Editing a nanobody against a tapeworm dynein light chain

The target was dynein light chain from Eucestoda: MNRKDSGSDSDSGMKVNVRSSDMPEAQQKEAAKVIAEALSIHTKETQVAKTIKSHFDEKYGRAWHCIVGKHFAGYVTHEQNTFMHAHIGNVSVMLFKTSS

The starting nanobody, numbered sequentially like the target: QVQLQESGGGLVQPGGSLRLSCAASGLTDSKLKMSWYRQAPGKERELVATTFSLLGTTQYADSVKGRFTISRDNAKNTVSLQMNSLKPEDTAVYYCNLDLLDDNFIPSYWGQGTQVTVSS

Modelled complex:
């Protein structure tokens, strides 16, 4: 059952923590929104990753890559200003672009 | 502060239609999703329909697919639920729900609800 409040209360909320990024701040906020929406839409991590990657491919051109999981490390080469690693709730997401 | 106000509930005969509306105030440009939930007497609150801000996806409970349509007006910060072919089983209090991205967390807000009654 979802948390039930009358109109004035806020949920304690899912935490959003940008761990590392070279993206411009506006793009970091867009990425956080896309990640949060994808996590709400899908339960399978592969579908979450696909949704995020596909959004960025469509909007910014190929080739974006997205890793979703609870516990992982990553070390990648990426285009300048395209990297973000964030935690949203207990889920970690790494998003970046490479040349097509 | 964020506030949600539902309207459009009422009494309607089976097969009839209603359109619910939810006005959100106090918003920033950080909406993630807006949803309609419903709760019938003695039952758990259940998700009816959701619309997502950036990805544009809509989702519906199986029990309302093809009969209900969620839509939103971003300029007015409203979400609506068009309910067609109403059945007695749709009788419930309908609640508007909004999730935002607010700096470092995703708070969730609820309206007070609007009663929908479907009876002959």
């Amino acid at each position: 059952m979802n948390r039930k409040d009358s109109g004035s209360d806020s949920d304690s909320g899912m935490k959003v923590n940008v761990r590392s990024s070279d993206m411009p701040e506006a793009q970091q906020k867009e990425a956080a929104k896309v990640i949060a929406e994808a996590l709400s839409i899908h339960t399978k991590e592969t579908q979450v990753a696909k949704t995020i990657k596909s959004h960025f491919d469509e909007k910014y051109g190929r080739a974006w890559h997205c890793i979703v999981g609870k516990h992982f490390a990553g070390y990648v080469t990426h285009e300048q200003n395209t990297f973000m690693h964030a935690h949203i709730g207990n889920v970690s997401v790494m998003l970046f672009k490479t040349s097509s | 502060q964020v506030q949600l106000q539902e309207s459009g509930g009422g009494l309607v005969q089976p097969g009839g239609s209603l359109r619910l509306s939810c006005a959100a105030s106090g918003l920033t440009d950080s909406k993630l999703k807006m949803s309609w939930y419903r709760q019938a007497p003695g039952k758990e609150r259940e998700l009816v329909a959701t619309t997502f801000s950036l990805l544009g996806t809509t989702q519906y409970a199986d029990s309302v697919k093809g009969r209900f349509t969620i839509s939103r007006d971003n300029a007015k910060n409203t979400v609506s639920l068009q309910m067609n072919s109403l059945k007695p089983e749709d009788t419930a209090v309908y609640y508007c729900n909004l999730d935002l991205l607010d700096d470092n967390f995703i708070p969730s807000y609820w309206g007070q609800g609007t009663q929908v009654t479907v009876s002959s």

All structures here were modelled, and every effect on binding is a prediction drawn from them, not a measurement.

The first variant put phenylalanine in place of both Leu32 (CDR1) and Leu54 (CDR2), and valine in place of Leu101 (CDR3). All three leucines had packed against the target's Lys33. Predicted binding fell far below that of the starting design, which remained the incumbent. No reliable pose emerged, leaving the cause unknown.

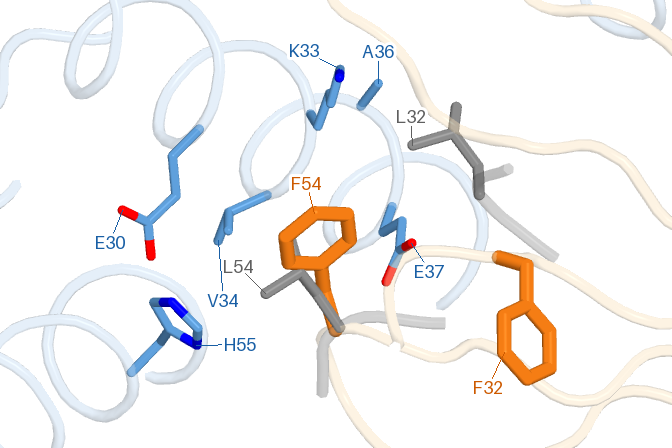
Phenylalanines at binder positions 32 and 54 near target Lys33, Val34 and Ala36, with old side chains gray, new ones orange and target residues blue. Only one of the repeated predictions is pictured each time, with dashes for its possible hydrogen bonds; only those that persist from model to model count as bonds in the text.

Next came valine in place of Leu54, which lay against target Lys33 and Val34 and hydrogen-bonded to Glu37 through its backbone. With this edit, predicted binding improved greatly, and the variant became the incumbent. Valine kept those contacts and also packed against target Glu37. Its shorter, branched side chain probably sat more snugly against the helix.

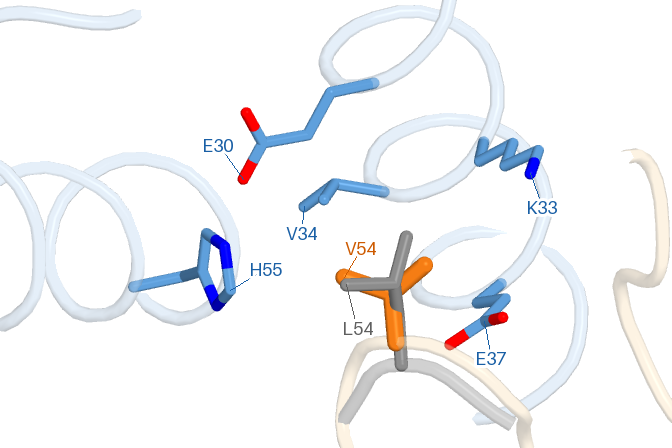
Valine in place of Leu54, beside target Lys33, Val34 and Glu37.

Consider histidine in place of Leu55, serine in place of Thr57 and phenylalanine in place of Ile106. Leu55 nestled among target Glu37, Ala38, Ile41, Thr51 and His55, Thr57 touched target Ile41, and Ile106 paired backbones with target Met14. The combination was predicted to hurt binding badly. The complex could not be modelled reliably, though a polar ring may have suited Leu55's partly greasy pocket poorly.

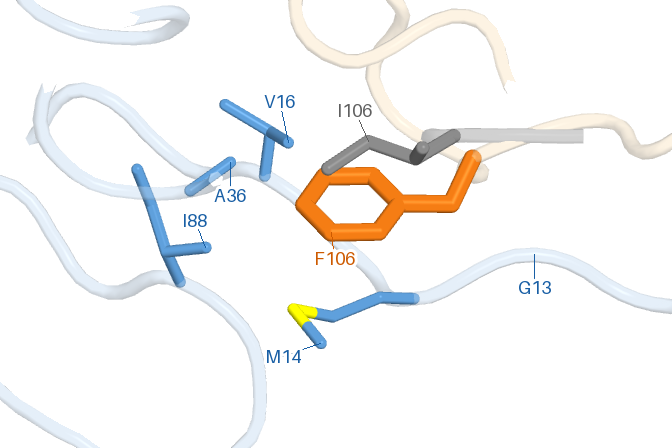
Phenylalanine in place of Ile106, laid onto the earlier pose near target Met14 and Val16.

Another variant had alanine in place of Lys31, which grazed target Lys33, and tyrosine in place of Phe52, which covered target Glu37, Ser40 and Ile41. Its modelled interaction was stronger, making it the incumbent. Tyrosine kept the packing and hydrogen-bonded to target Ser40, while alanine removed a positive charge near target Lys33. Either could have helped.

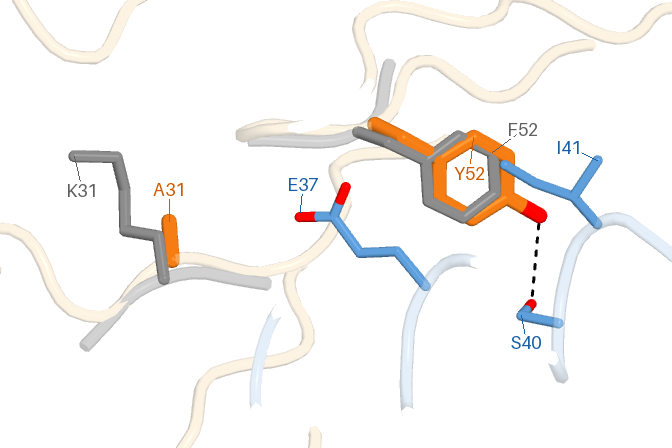
Tyrosine 52 and alanine 31 on the binder, with target Glu37, Ser40 and Ile41.

Phenylalanine in place of Tyr52 then removed the hydroxyl that bonded to target Ser40. Modelling suggested that the binder retained its affinity, and the incumbent stayed. The ring still covered the same residues, so packing apparently mattered more than the hydrogen bond.

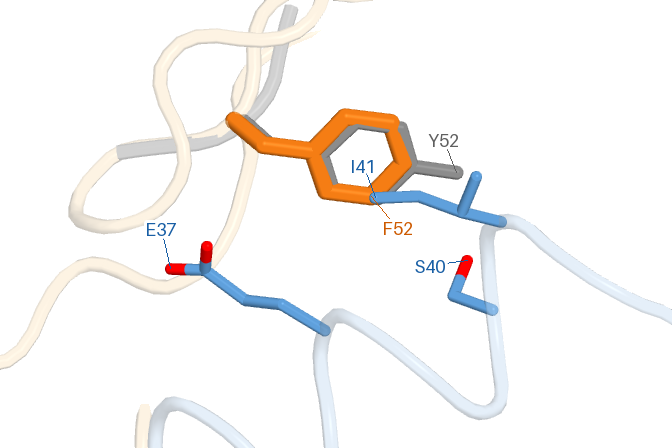
Phenylalanine in place of Tyr52, beside target Glu37, Ser40 and Ile41.

That edit returned alongside tyrosine in place of Leu32, which touched target Lys33 and Glu37, and isoleucine in place of Phe105, which rested on target Lys15. Predicted binding went down. The binder shifted, Tyr32 only brushed target Glu37, and Ile105 found no stable partner. The larger ring at 32 may have fitted poorly, but it was not tested alone.

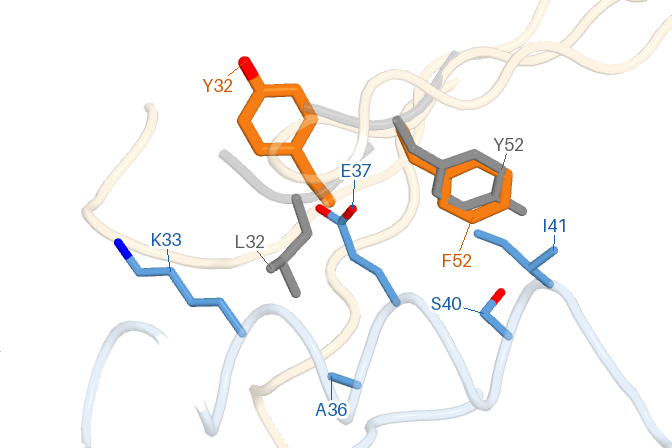
Phenylalanine 52 and tyrosine 32 on the binder, near target Lys33, Glu37 and Ile41.

Next were glycine in place of Ser30, which hydrogen-bonded to target Lys29, and valine in place of Ile106, which packed on target Met14 and Val16. With both introduced, predicted binding declined. The pose moved, and Ser30's hydrogen bond and the backbone pairing with target Met14 disappeared, plausibly loosening both loops.

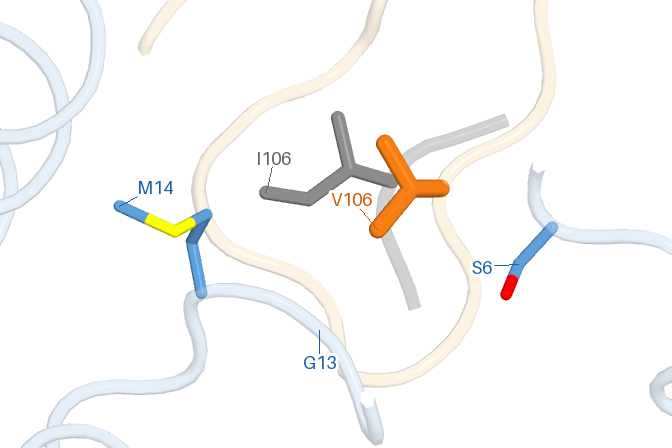
Valine in place of Ile106 near target Gly13 and Met14, with the old binder laid onto the new pose.

Now take serine in place of Tyr52, the ring over target Glu37, Ser40 and Ile41. It was predicted to hurt binding severely. Serine hydrogen-bonded to target Glu37 but no longer reached Ser40 or Ile41, and the binder's Leu55 also lost Ile41. Since phenylalanine had been tolerated, the missing ring was the likely problem.

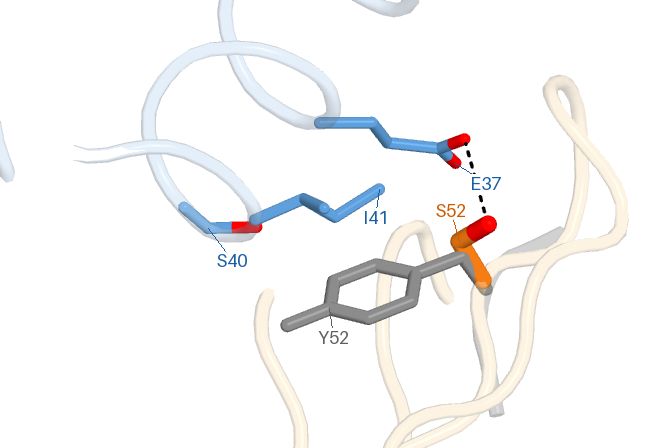
Serine in place of Tyr52, with target Glu37, Ser40 and Ile41.

The next variant carried glycine in place of Leu32, isoleucine in place of Leu101 and phenylalanine in place of Tyr109. Both leucines touched target Lys33, Leu101 also reached target Val16 and Lys29, and Tyr109 had no lasting contact. The modelled interaction was far weaker. Gly32 lost touch, Ile101 settled on target Ala36, and CDR3's backbone bonds to target Met14 and Val16 broke. The leucines may have been bracing that pose.

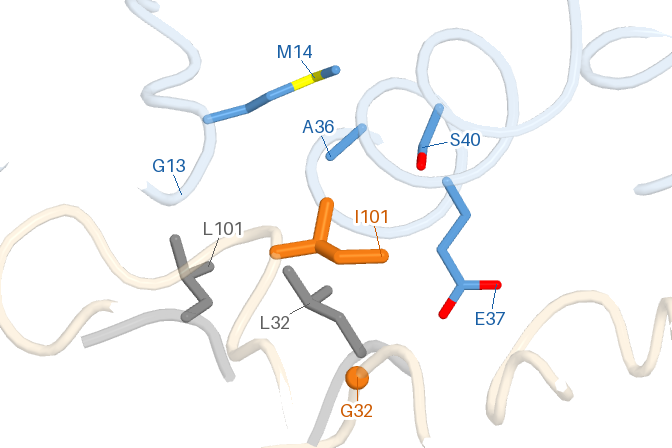
Isoleucine 101 and glycine 32 near target Met14, Ala36 and Glu37, with the old binder laid onto the new pose.

Then came glutamate in place of Asp29, whose backbone bonded to target Lys33, and aspartate in place of Leu32, which lay on target Lys33 and Glu37. Modelling suggested a large loss of affinity. Glu29 disengaged, and Asp32 sat close to target Glu37, where like charges probably repelled.

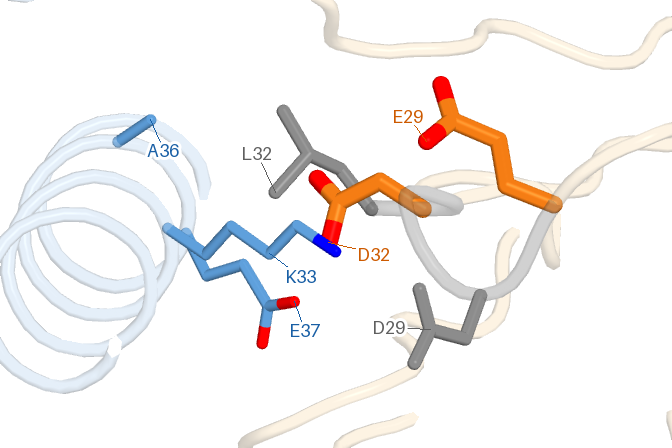
Aspartate 32 and glutamate 29 on the binder, near target Lys33 and Glu37.

Isoleucine in place of Phe105, the ring resting on target Lys15, was then tried alone. Predicted binding was flat, and the edit was not kept. Isoleucine only skimmed target Met14, Lys15 and Val16, suggesting that the ring had contributed little.

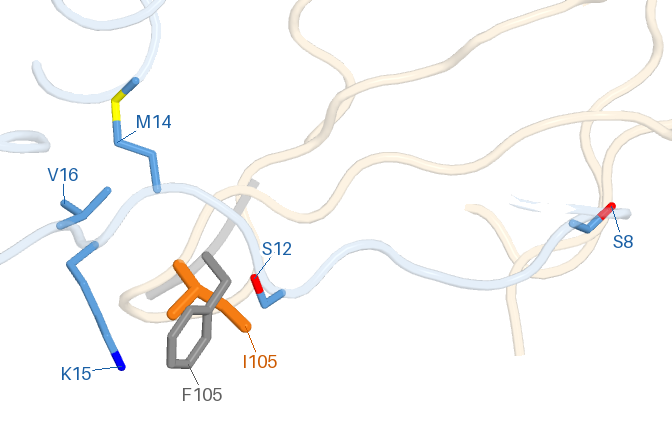
Isoleucine in place of Phe105, near target Met14, Lys15 and Val16.

Further along CDR3 came asparagine in place of Pro107, tryptophan in place of Ser108 and glutamine in place of Tyr109, none of which had held a stable contact. With these introduced, predicted binding held steady, as did the incumbent. Asn107 touched target Asp11, and Trp108 reached target Arg3, Ser6 and Ser12. That polar tail was probably too flexible to reward packing.

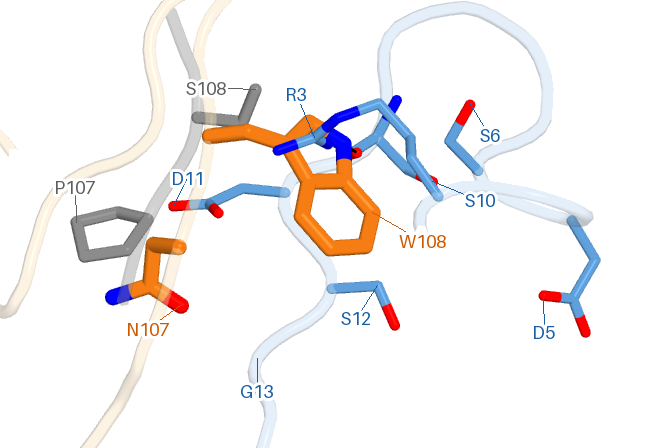
Tryptophan 108 and asparagine 107 on the binder, near target Arg3, Ser6, Asp11 and Ser12.

Consider next proline in place of Leu32, alanine in place of Val54 and leucine in place of Phe105. The first two old residues packed on target Lys33 and Glu37, the third on target Lys15. These edits were predicted to hurt binding greatly. In the shifted pose, Pro32 lost contact, Ala54 stopped packing on target Glu37, and Leu105 scarcely met target Lys15. Thinner coverage of the helix was a plausible cause.

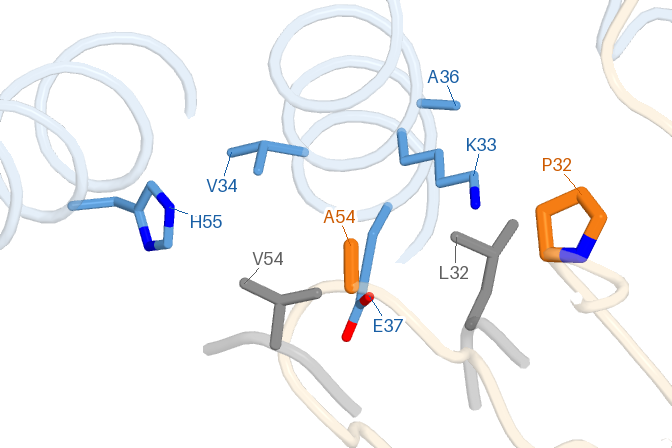
Alanine 54 and proline 32 on the binder, near target Lys33, Val34 and Glu37.

Another variant combined phenylalanine in place of Tyr52 (on target Glu37, Ser40 and Ile41), isoleucine in place of Phe105 (on target Lys15) and aspartate in place of the unengaged Ser108. Its predicted interaction was far weaker. The binder shifted, and its Leu55 and Gln59 lost target Ile41. The first two edits had been neutral separately, pointing to aspartate or the combination. Asp108 made no lasting contact, so the contacts did not explain why.

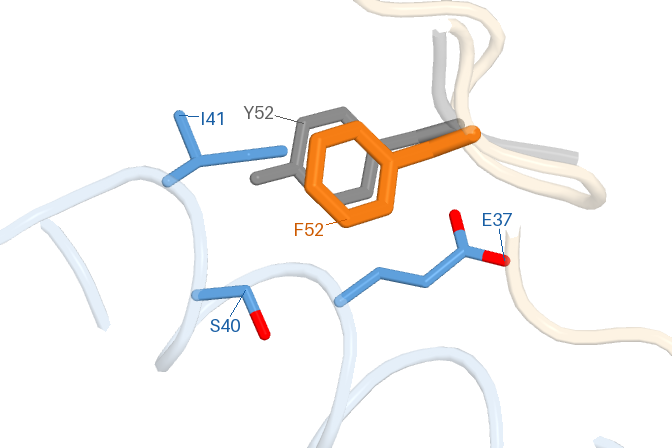
Phenylalanine in place of Tyr52, against target Glu37, Ser40 and Ile41.

Next came proline in place of both Gly56 and Asn104, with glycine in place of Phe105. Gly56 had no stable partner, Asn104 paired backbones with target Val16, and Phe105 lay on target Lys15. Modelling suggested that the binder gained affinity, and this became the incumbent. The new residues hardly touched the target, but the pose shifted. Despite losing hydrogen bonds to target Ser40, the binder gained packing from Leu55 onto target Val34 and from Leu101 onto target Ala36. Reshaped loops may have seated it better, though no single edit could be credited.

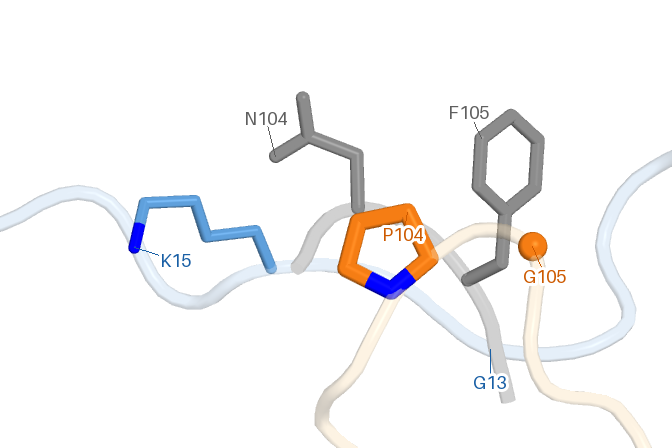
Glycine 105 and proline 104 near target Gly13 and Lys15, with the old binder laid onto the new pose.

The following variant put tyrosine in place of Asp29, glycine in place of Ser53 and phenylalanine in place of Leu101. By now Asp29 formed a salt bridge with target Lys33, Ser53 hydrogen-bonded to target Glu37, and Leu101 paired backbones with target Met14 while packing on Ala36, Glu37 and Ser40. Predicted binding dropped sharply. The salt bridge, the serine's side-chain bond and the backbone pairing all vanished, and any of those losses could have mattered.

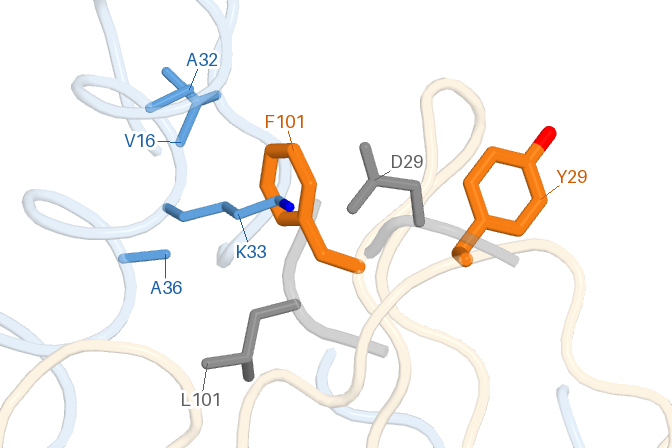
Phenylalanine 101 and tyrosine 29 near target Ala32, Lys33 and Ala36, with the old binder laid onto the new pose.

Then came serine in place of Leu101, which bridged target Met14 and the helix, and tyrosine in place of both Asp103, which brushed target Gly13, and the unengaged Ser108. With these introduced, predicted binding declined steeply. The pose shifted and none of the new residues held a contact, making the lost leucine the likeliest cause.

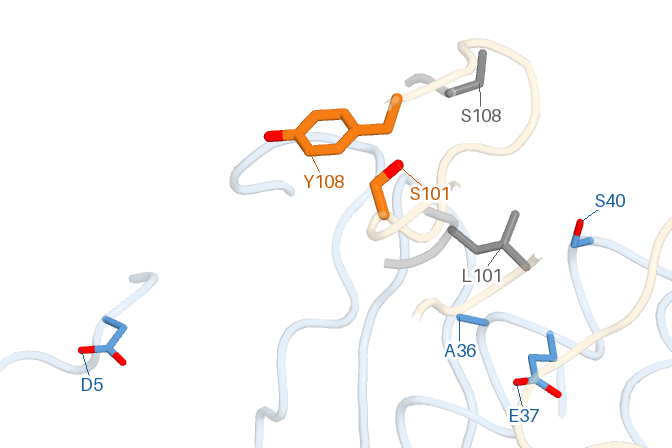
Serine 101 and tyrosine 108 on the binder, with target Asp5, Ala36, Glu37 and Ser40.

Now take serine in place of Leu55, which filled the pocket lined by target Val34, Glu37, Ala38, Ile41, Thr51 and His55. This edit alone was predicted to hurt binding severely. No trustworthy pose was found, and a small polar side chain probably left the pocket unfilled.

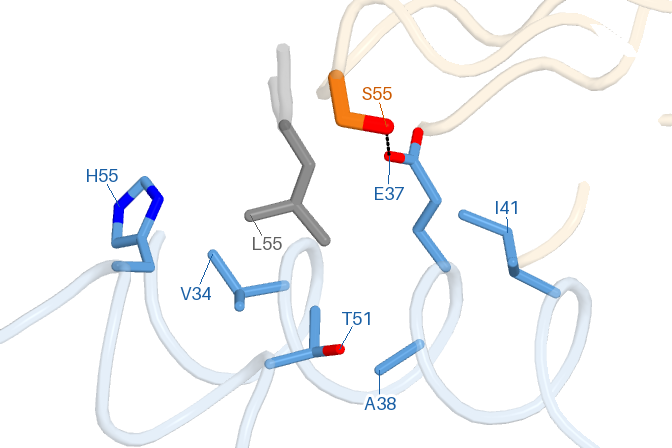
Serine in place of Leu55, among target Val34, Ala38, Ile41, Thr51 and His55.

The best design overall carried Ala31, Tyr52, Val54, Pro56, Pro104 and Gly105. It had a confidently modelled interface and was predicted to bind far better than the start.

Its sequence: QVQLQESGGGLVQPGGSLRLSCAASGLTDSALKMSWYRQAPGKERELVATTYSVLPTTQYADSVKGRFTISRDNAKNTVSLQMNSLKPEDTAVYYCNLDLLDDPGIPSYWGQGTQVTVSS

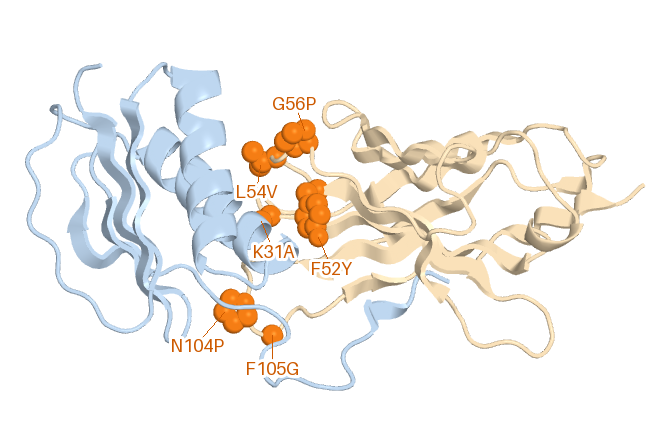
The final complex, with the target pale blue, the binder pale orange and side chains that differ from the start as orange spheres.

The predictions favored a binder that gripped the target helix from Lys33 to Ile41, chiefly through CDR2. The clearest preferences were an aromatic ring at binder position 52, compact valine at 54 and leucine in the pocket at 55, with the backbone of 53 to 55 hydrogen-bonding to target Glu37. Evidence from combined edits also favored aspartate at 29 opposite target Lys33, serine at 53 beside target Glu37, and leucines at 32 and 101. The things to avoid were small polar replacements at 52 and 55 and, less certainly, negative charge near target Glu37. Extra contacts with the target's N-terminal tail brought no predicted gain.